Researcher: The target is an archaeal DUF4143 domain-containing protein, or possibly one domain of it. What is the site like?

Modeller: It spans helices, strands and loops, with nonpolar side chains among charged ones. All structures and binding effects here are computed, not measured.

Researcher: The target sequence is: MQWRKILVDDYLSLILFKDIVHTFKIKDPALLEKLVRETAKFSTQRFSYVSLSNRMEANRETIKLYIYYLSASMLVFISDVYSKNKKARERAEKKIYFWEEGMRRALTLDEDEAMSVENITAWHLIKEGFSKKVFFESFYWKNGYEVDFVLETDILLPVEVKYREKPYEIKGMLDFADKFSVKRGIVVTKDTIDEKTFDINGKKVKILFIPAWLFLLAI

The starting 65-residue minibinder is: SKFELLRFLLFYALYPFIFGDDDDDDDDDDDDDFSGNSHFLKLFKKFYDFFAGPGFKELFKDFLR

This is the structural model for those sequences.
Amino acid sequence: MQWRKILVDDYLSLILFKDIVHTFKIKDPALLEKLVRETAKFSTQRFSYVSLSNRMEANRETIKLYIYYLSASMLVFISDVYSKNKKARERAEKKIYFWEEGMRRALTLDEDEAMSVENITAWHLIKEGFSKKVFFESFYWKNGYEVDFVLETDILLPVEVKYREKPYEIKGMLDFADKFSVKRGIVVTKDTIDEKTFDINGKKVKILFIPAWLFLLAI
Amino acid sequence: SKFELLRFLLFYALYPFIFGDDDDDDDDDDDDDFSGNSHFLKLFKKFYDFFAGPGFKELFKDFLR
């Protein structure tokens, strides 16, 4: 509680928040602060600007603009749904991640390890490690089940975070692999180091199960 | 640094899994029928065995934060 309160009160209000308010000439700083705190609560989960603006009881265009400012300030970043239809991507729900997981944890009461690992993995894939070595676009995918990350370059690479002792329940991964005929996927785990080949409708899919510490070190 | 060299070596071990061609395991007609012990996984296990020790746990804590 104590270190988190100091981080939130001092860093957000005195340094980062003032910079954002000044740079973008924010007319409603109180709304911006509420939005940052609300964003931390649903980080790693899907949201729409419509549902968010209703929850915040605020103008939708203002919410959309403030989220853009937070993204431009490198506090958060957005992940779109994987779809070959660009208009469908634009209309679909988004996912939001924090640049610094410590900031997300300081703003929320929950200490969900799986959410923390997903956010850290998102940053290392999209913003820092892997993205500095390989050009790709990054998305999430959902069709009943969800895949946390879909990396598109010449190939499609699904990456799922299953940060628990038994990570083999991977219906979203297999569903994605079947639908898009991909041959490989990565499951980021708590402790499991394994490689398994699955047969889905006559198609072979090789899945690497790799602990987060090792995966993040490698990328 | 030695840390950066380790990271590059791990990336080069991971890269063929991600971007490797279709010449997959069934070309070998291998009787090893062991699930998932590919060249890449064997290499990772070698690195883990070689570098496994008290210092690795401290190194890994930084990546989980």

Comment on whether p.Phe17Trp/p.Asn37Lys/p.Phe63Tyr favours or disfavours binding.

Modeller: It favours predicted binding and becomes the running best. The start has no reliable placement, but this variant does. In helix 1, Trp17 lies against target Arg184, Ile186 and Lys206 to Leu208, and hydrogen-bonds to Glu195, which a Phe side chain cannot do. Loop residue Lys37 forms a salt bridge with target Asp194. In helix 4, Tyr63 meets target Ile120 and hydrogen-bonds to His124. Any of the three could be responsible.

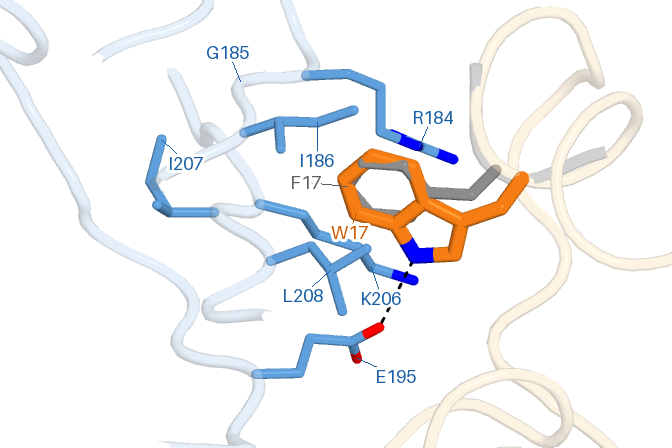
Position 17 in p.Phe17Trp near target Arg184, Ile186 and Glu195, with the old side chain gray, the new one orange and target residues blue. Only one of the repeated predictions is pictured each time, with dashes for its possible hydrogen bonds; the text counts only contacts that most of the models share.

Researcher: Does p.Tyr48Glu/p.Lys61Leu favour binding or disfavour it?

Modeller: Neither, the prediction suggests, so the running best stands. Tyr48 in helix 3 covers target Ile193, Pro211 and Trp213, and Glu gives up those contacts. Leu61 in helix 4 reaches target Trp213 where Lys had no lasting partner, perhaps compensating.

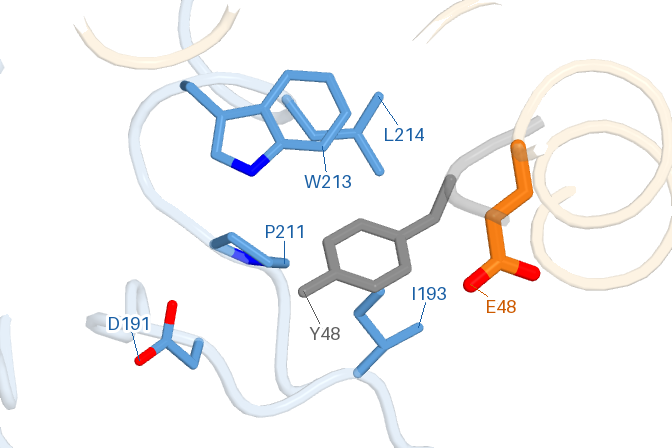
Position 48 in p.Tyr48Glu near target Ile193, Pro211 and Trp213.

Researcher: Is p.Arg7Ile/p.Leu10Ile/p.Phe44Trp predicted to strengthen or weaken binding?

Modeller: To weaken it greatly, and no reliable placement remains. In the running best, Arg7 hydrogen-bonds to the backbone of target Leu216 and Leu217, while Leu10 and Phe44 both touch target Leu214 and Ala218. Ile cannot make Arg's side-chain bonds, and Trp may crowd the patch, but the causes are entangled.

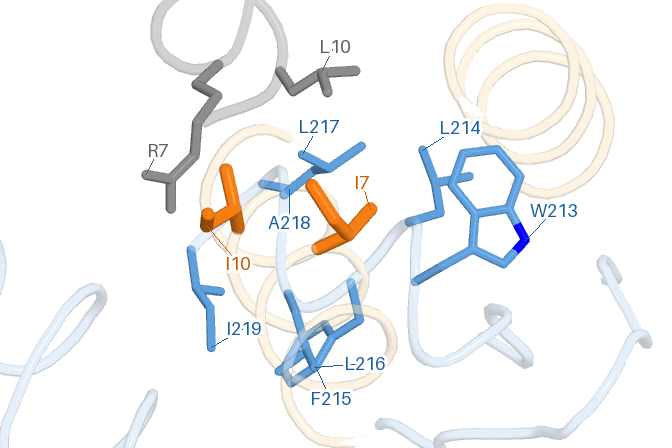
Positions 7 and 10 in p.Arg7Ile/p.Leu10Ile, laid onto the earlier pose, near target Trp213 to Ile219.

Researcher: I only want variants that improve binding. Does p.Tyr48Glu/p.Ala52Glu qualify?

Modeller: It doesn't; predicted binding is flat. Both helix 3 positions let go of the target, including Trp213, a poor partner for a carboxylate. Binder Phe40 picks up target Ile210 and Leu214, which may offset that.

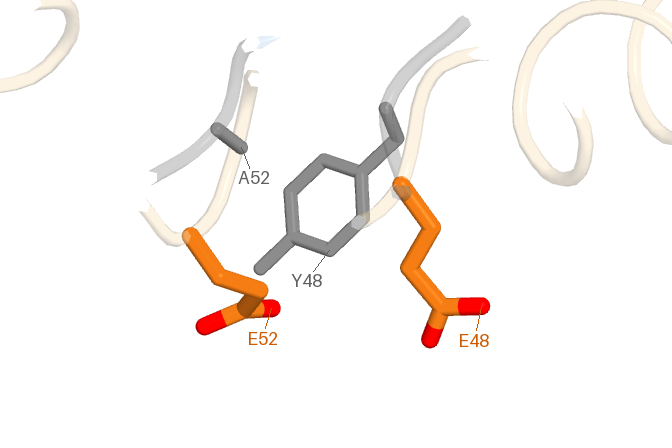
Positions 48 and 52 in p.Tyr48Glu/p.Ala52Glu, with the old binder laid onto the new pose and no target residue close enough to draw.

Researcher: What would you expect from p.Leu10Ile/p.Leu64Arg?

Modeller: Weaker binding, likely, with the placement now uncertain. Leu64 in helix 4 rests on target Val117 and Ile120, an unwelcoming surface for a charge. Ile10 also branches closer to the backbone than Leu, which may spoil the fit against target Leu214. Either could be the cause.

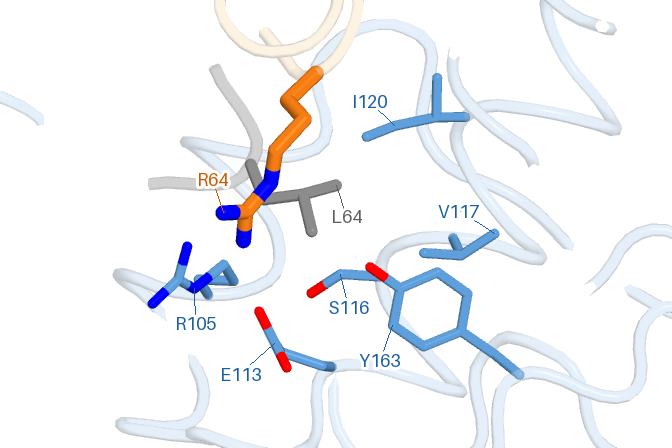
Position 64 in p.Leu64Arg near target Arg105, Val117 and Ile120.

Researcher: Comment on how p.Trp17Val/p.Phe34Val affects binding.

Modeller: It disfavours predicted binding and leaves no dependable pose. Val can neither span the target strands as Trp17 does nor hydrogen-bond to target Glu195. Loop residue Phe34 only grazes target Ile193, so position 17 is the likelier cause.

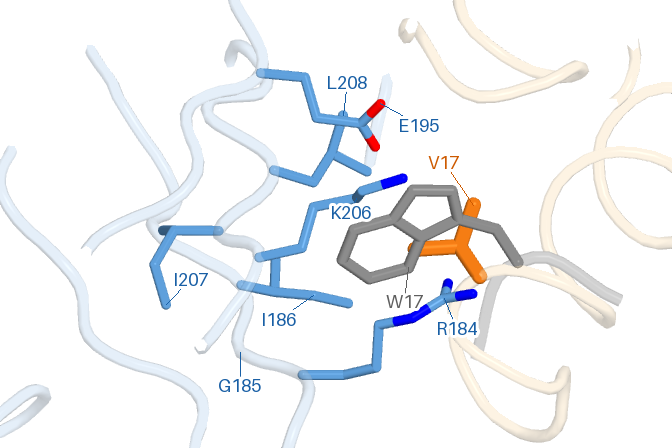
Position 17 in p.Trp17Val near target Ile186, Glu195 and Leu208.

Researcher: Does p.Ile18Thr/p.Arg65Trp favour binding or disfavour it?

Modeller: The prediction strongly disfavours it, and the binder has no clear placement. Ile18 sits among target Phe130, Leu157 and Ile186, where a smaller, polar Thr probably fits poorly. Terminal Arg65 bonds to target Arg4 and Arg105 through its backbone, so those contacts don't explain why Trp would hurt.

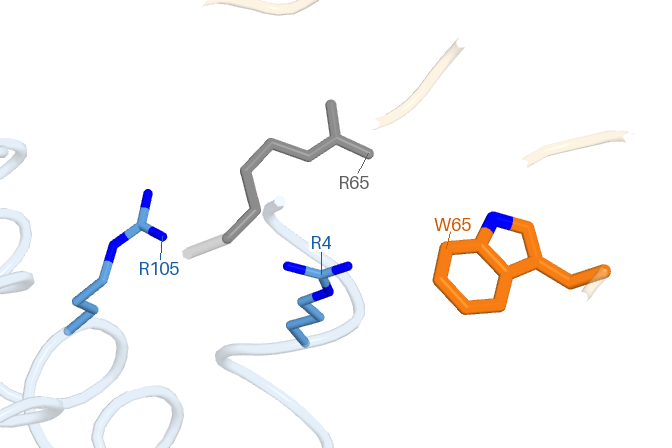
Position 65 in p.Arg65Trp, laid onto the earlier pose, near target Arg4 and Arg105.

Researcher: Is p.Tyr15Ile/p.Phe44Val predicted to strengthen or weaken binding?

Modeller: To strengthen it, making this the running best. Position 15 in helix 1 shifts from target Val134 to Phe130. Position 44 in helix 3 keeps target Ile210 and trades Leu214 and Ala218 for Ile193. Binder Phe40 now reaches target Ile210, and binder Tyr48 reaches target Leu214. Smaller side chains may let their neighbours settle closer.

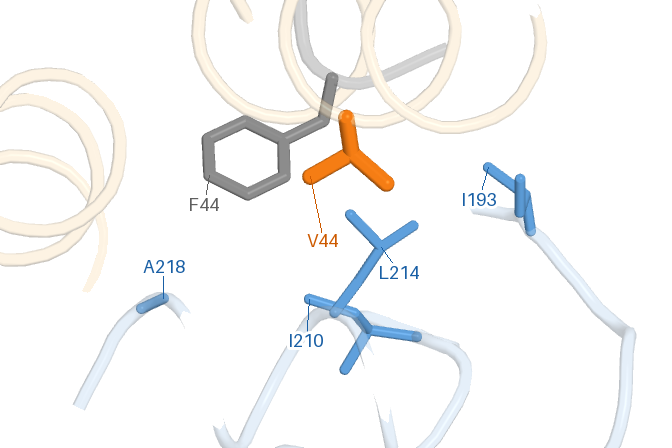
Position 44 in p.Phe44Val near target Ile193, Ile210 and Leu214.

Researcher: Does p.Arg7Met/p.Val44Tyr qualify as an improvement?

Modeller: It doesn't; predicted binding goes down. Met7 still touches target Leu217 and removes a positive charge near target Lys133, but loses the hydrogen bond to the target backbone. Tyr44 swaps target Ile193 for Leu214, and binder Phe40 loses target Ile210. The missing bond or the restored bulk could explain it.

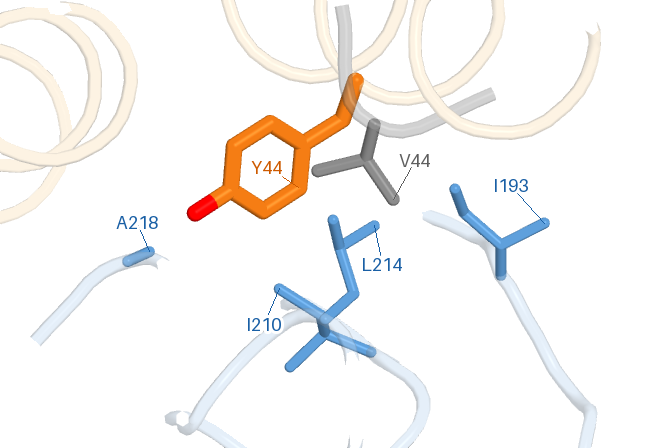
Position 44 in p.Val44Tyr near target Ile193, Ile210 and Leu214.

Researcher: What would you expect from p.Leu14Ile/p.Phe56Asn?

Modeller: Roughly unchanged binding, so the running best stays. Leu14 in helix 1 only brushes the target, whereas Ile settles against target Phe215 and Ala218. In helix 4, Asn56 loses Phe's contact with target Trp213. The two may cancel.

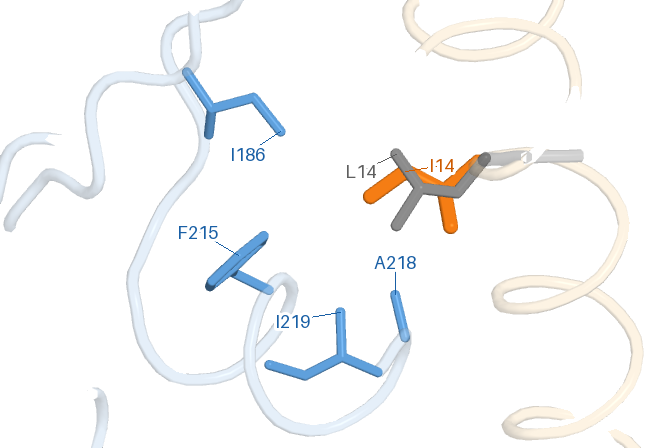
Position 14 in p.Leu14Ile near target Phe215 and Ala218.

Researcher: Comment on whether p.Asp22Ser/p.Pro54Asn favours or disfavours binding.

Modeller: It strongly favours predicted binding and becomes the running best. Neither position holds the target before or after, so direct contacts don't explain it. Removing a proline from helix 3, or a charge from the acidic loop, may alter the binder's shape. Binder Leu10, Ile18 and Lys45 gain target Leu214, Ile186 and Ile193 respectively, though other contacts lapse.

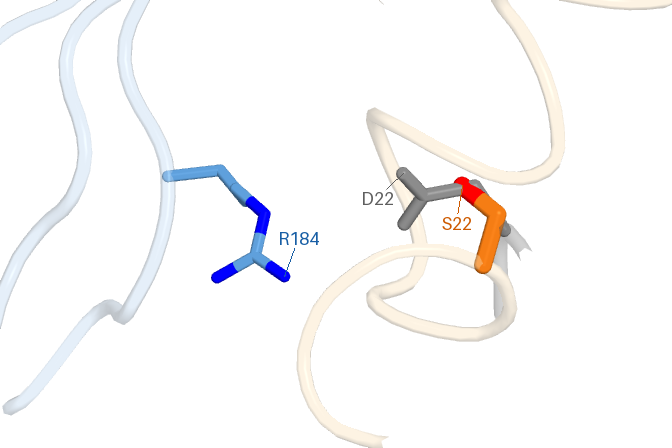
Position 22 in p.Asp22Ser near target Arg184.

Researcher: Does p.Leu14Tyr/p.Phe19Met favour binding or disfavour it?

Modeller: Disfavours it heavily, by the prediction. Tyr14 presses on target Ile210 and Ala218 where Leu made only glancing contact, and Met19 keeps target Ile155 but loses Thr153. Binder Ile15, Ile18 and Leu41 also lose partners, so the larger ring may be pushing the binder away.

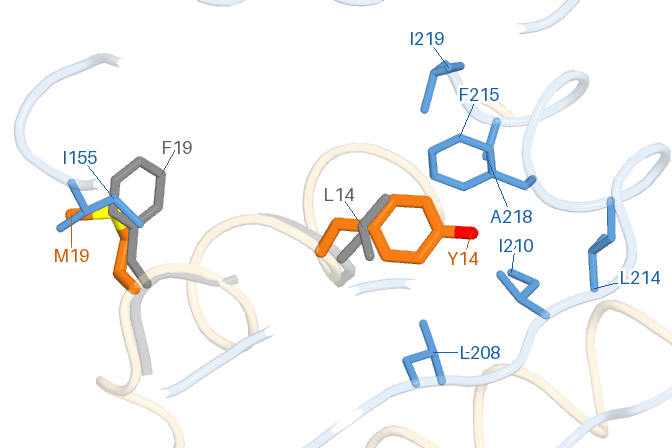
Positions 14 and 19 in p.Leu14Tyr/p.Phe19Met near target Ile155, Ile210 and Ala218.

Researcher: Is p.Leu41Phe/p.Tyr48Glu predicted to strengthen or weaken binding?

Modeller: To weaken it. Phe41 in helix 3 touches target Ile193 to Glu195 just as Leu does, while Glu48 loses target Pro211 and Trp213. Binder Leu10, Trp17 and Ile18 each shed a contact too. Since Glu48 is tolerated in other combinations, it can't simply take the blame.

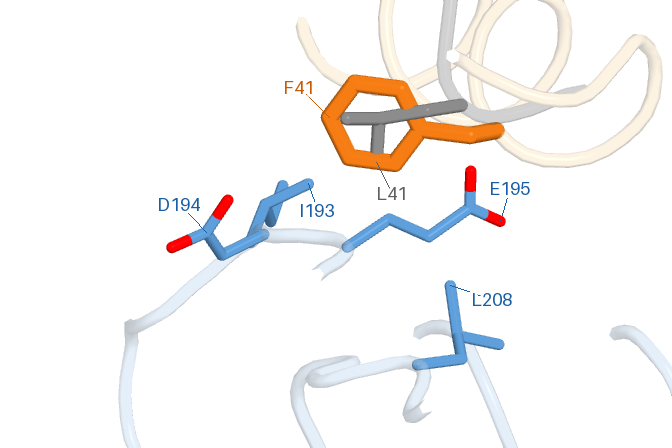
Position 41 in p.Leu41Phe near target Ile193, Asp194 and Glu195.

Researcher: Does p.Ser1Gly/p.Gly20Ser qualify as an improvement?

Modeller: No; predicted binding is level. Position 1 stays clear of the target. Loop residue Ser20 turns a faint touch on target Arg184 into a hydrogen bond, perhaps worth little because water competes for it.

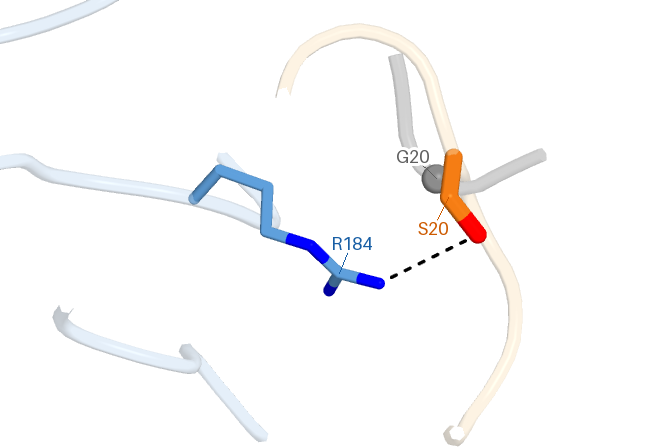
Position 20 in p.Gly20Ser near target Arg184.

Researcher: What would you expect from p.Leu41Phe/p.Tyr48Glu/p.Phe56Gln?

Modeller: About the same binding as the running best. Phe41 again keeps Leu's partners, Glu48 retains target Ile193 and Trp213, and Gln56 touches target Trp213 and Leu217 as Phe does. Adding Gln56 seems to offset the other two mutations, though the same helix 1 contacts are lost and the reason is unclear.

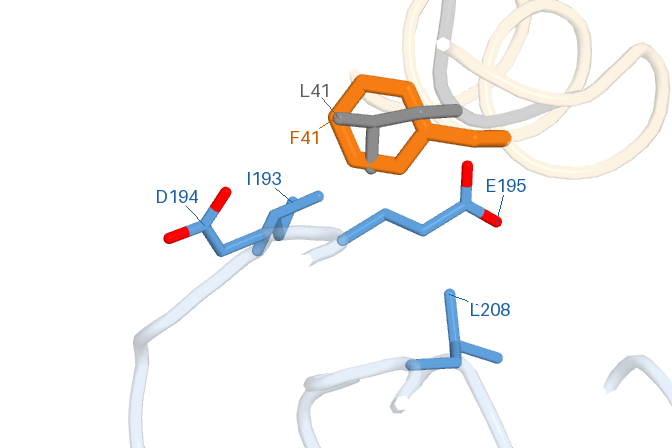
Position 41 in p.Leu41Phe near target Ile193, Glu195 and Leu208.

Researcher: Which design is best overall?

Modeller: The one carrying p.Tyr15Ile/p.Phe17Trp/p.Asp22Ser/p.Asn37Lys/p.Phe44Val/p.Pro54Asn/p.Phe63Tyr. It is predicted to bind far better than the start, with a confidently modelled interface.

Its sequence is: SKFELLRFLLFYALIPWIFGDSDDDDDDDDDDDFSGKSHFLKLVKKFYDFFAGNGFKELFKDYLR

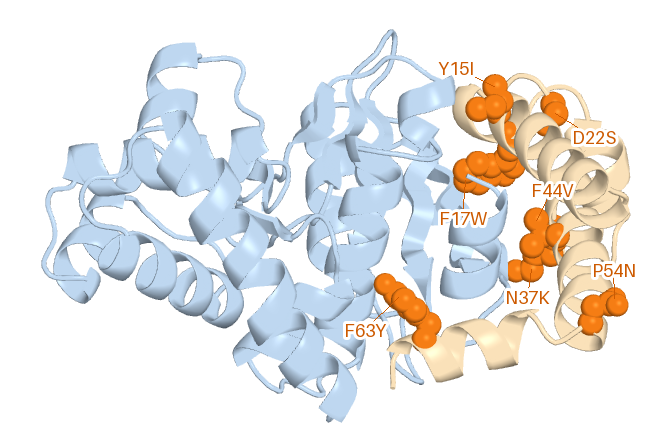
The final complex, with the target pale blue, the binder pale orange and side chains that differ from the start as orange spheres.

Researcher: What does this target want from a binder?

Modeller: The predictions favour broad nonpolar coverage with a few polar anchors. In helix 1, that means Trp17 across the target strands and aliphatic Leu10, Ile15 and Ile18 against target Leu214, Phe130 and Ile186 respectively. In helix 3, they favour Leu41 on target Ile193 and a compact Val44 on target Ile210. Binder Phe51 and Phe60 meet target Trp213, though neither is varied, and nonpolar Leu64 covers target Val117. Binder Arg7 bonds to the target backbone, while binder Lys37 and Lys57 pair with target Asp194 and Asp191.

Positions 48 and 56 can tolerate polar residues, and Ser22 with Asn54 is favoured without direct contact. The predictions argue against Tyr at 14, Trp or Tyr at 44, shrinking Trp17, replacing Arg7 or Leu10, and polar residues at 18 or 64. Each warning is an inference, because those mutations all come in combinations.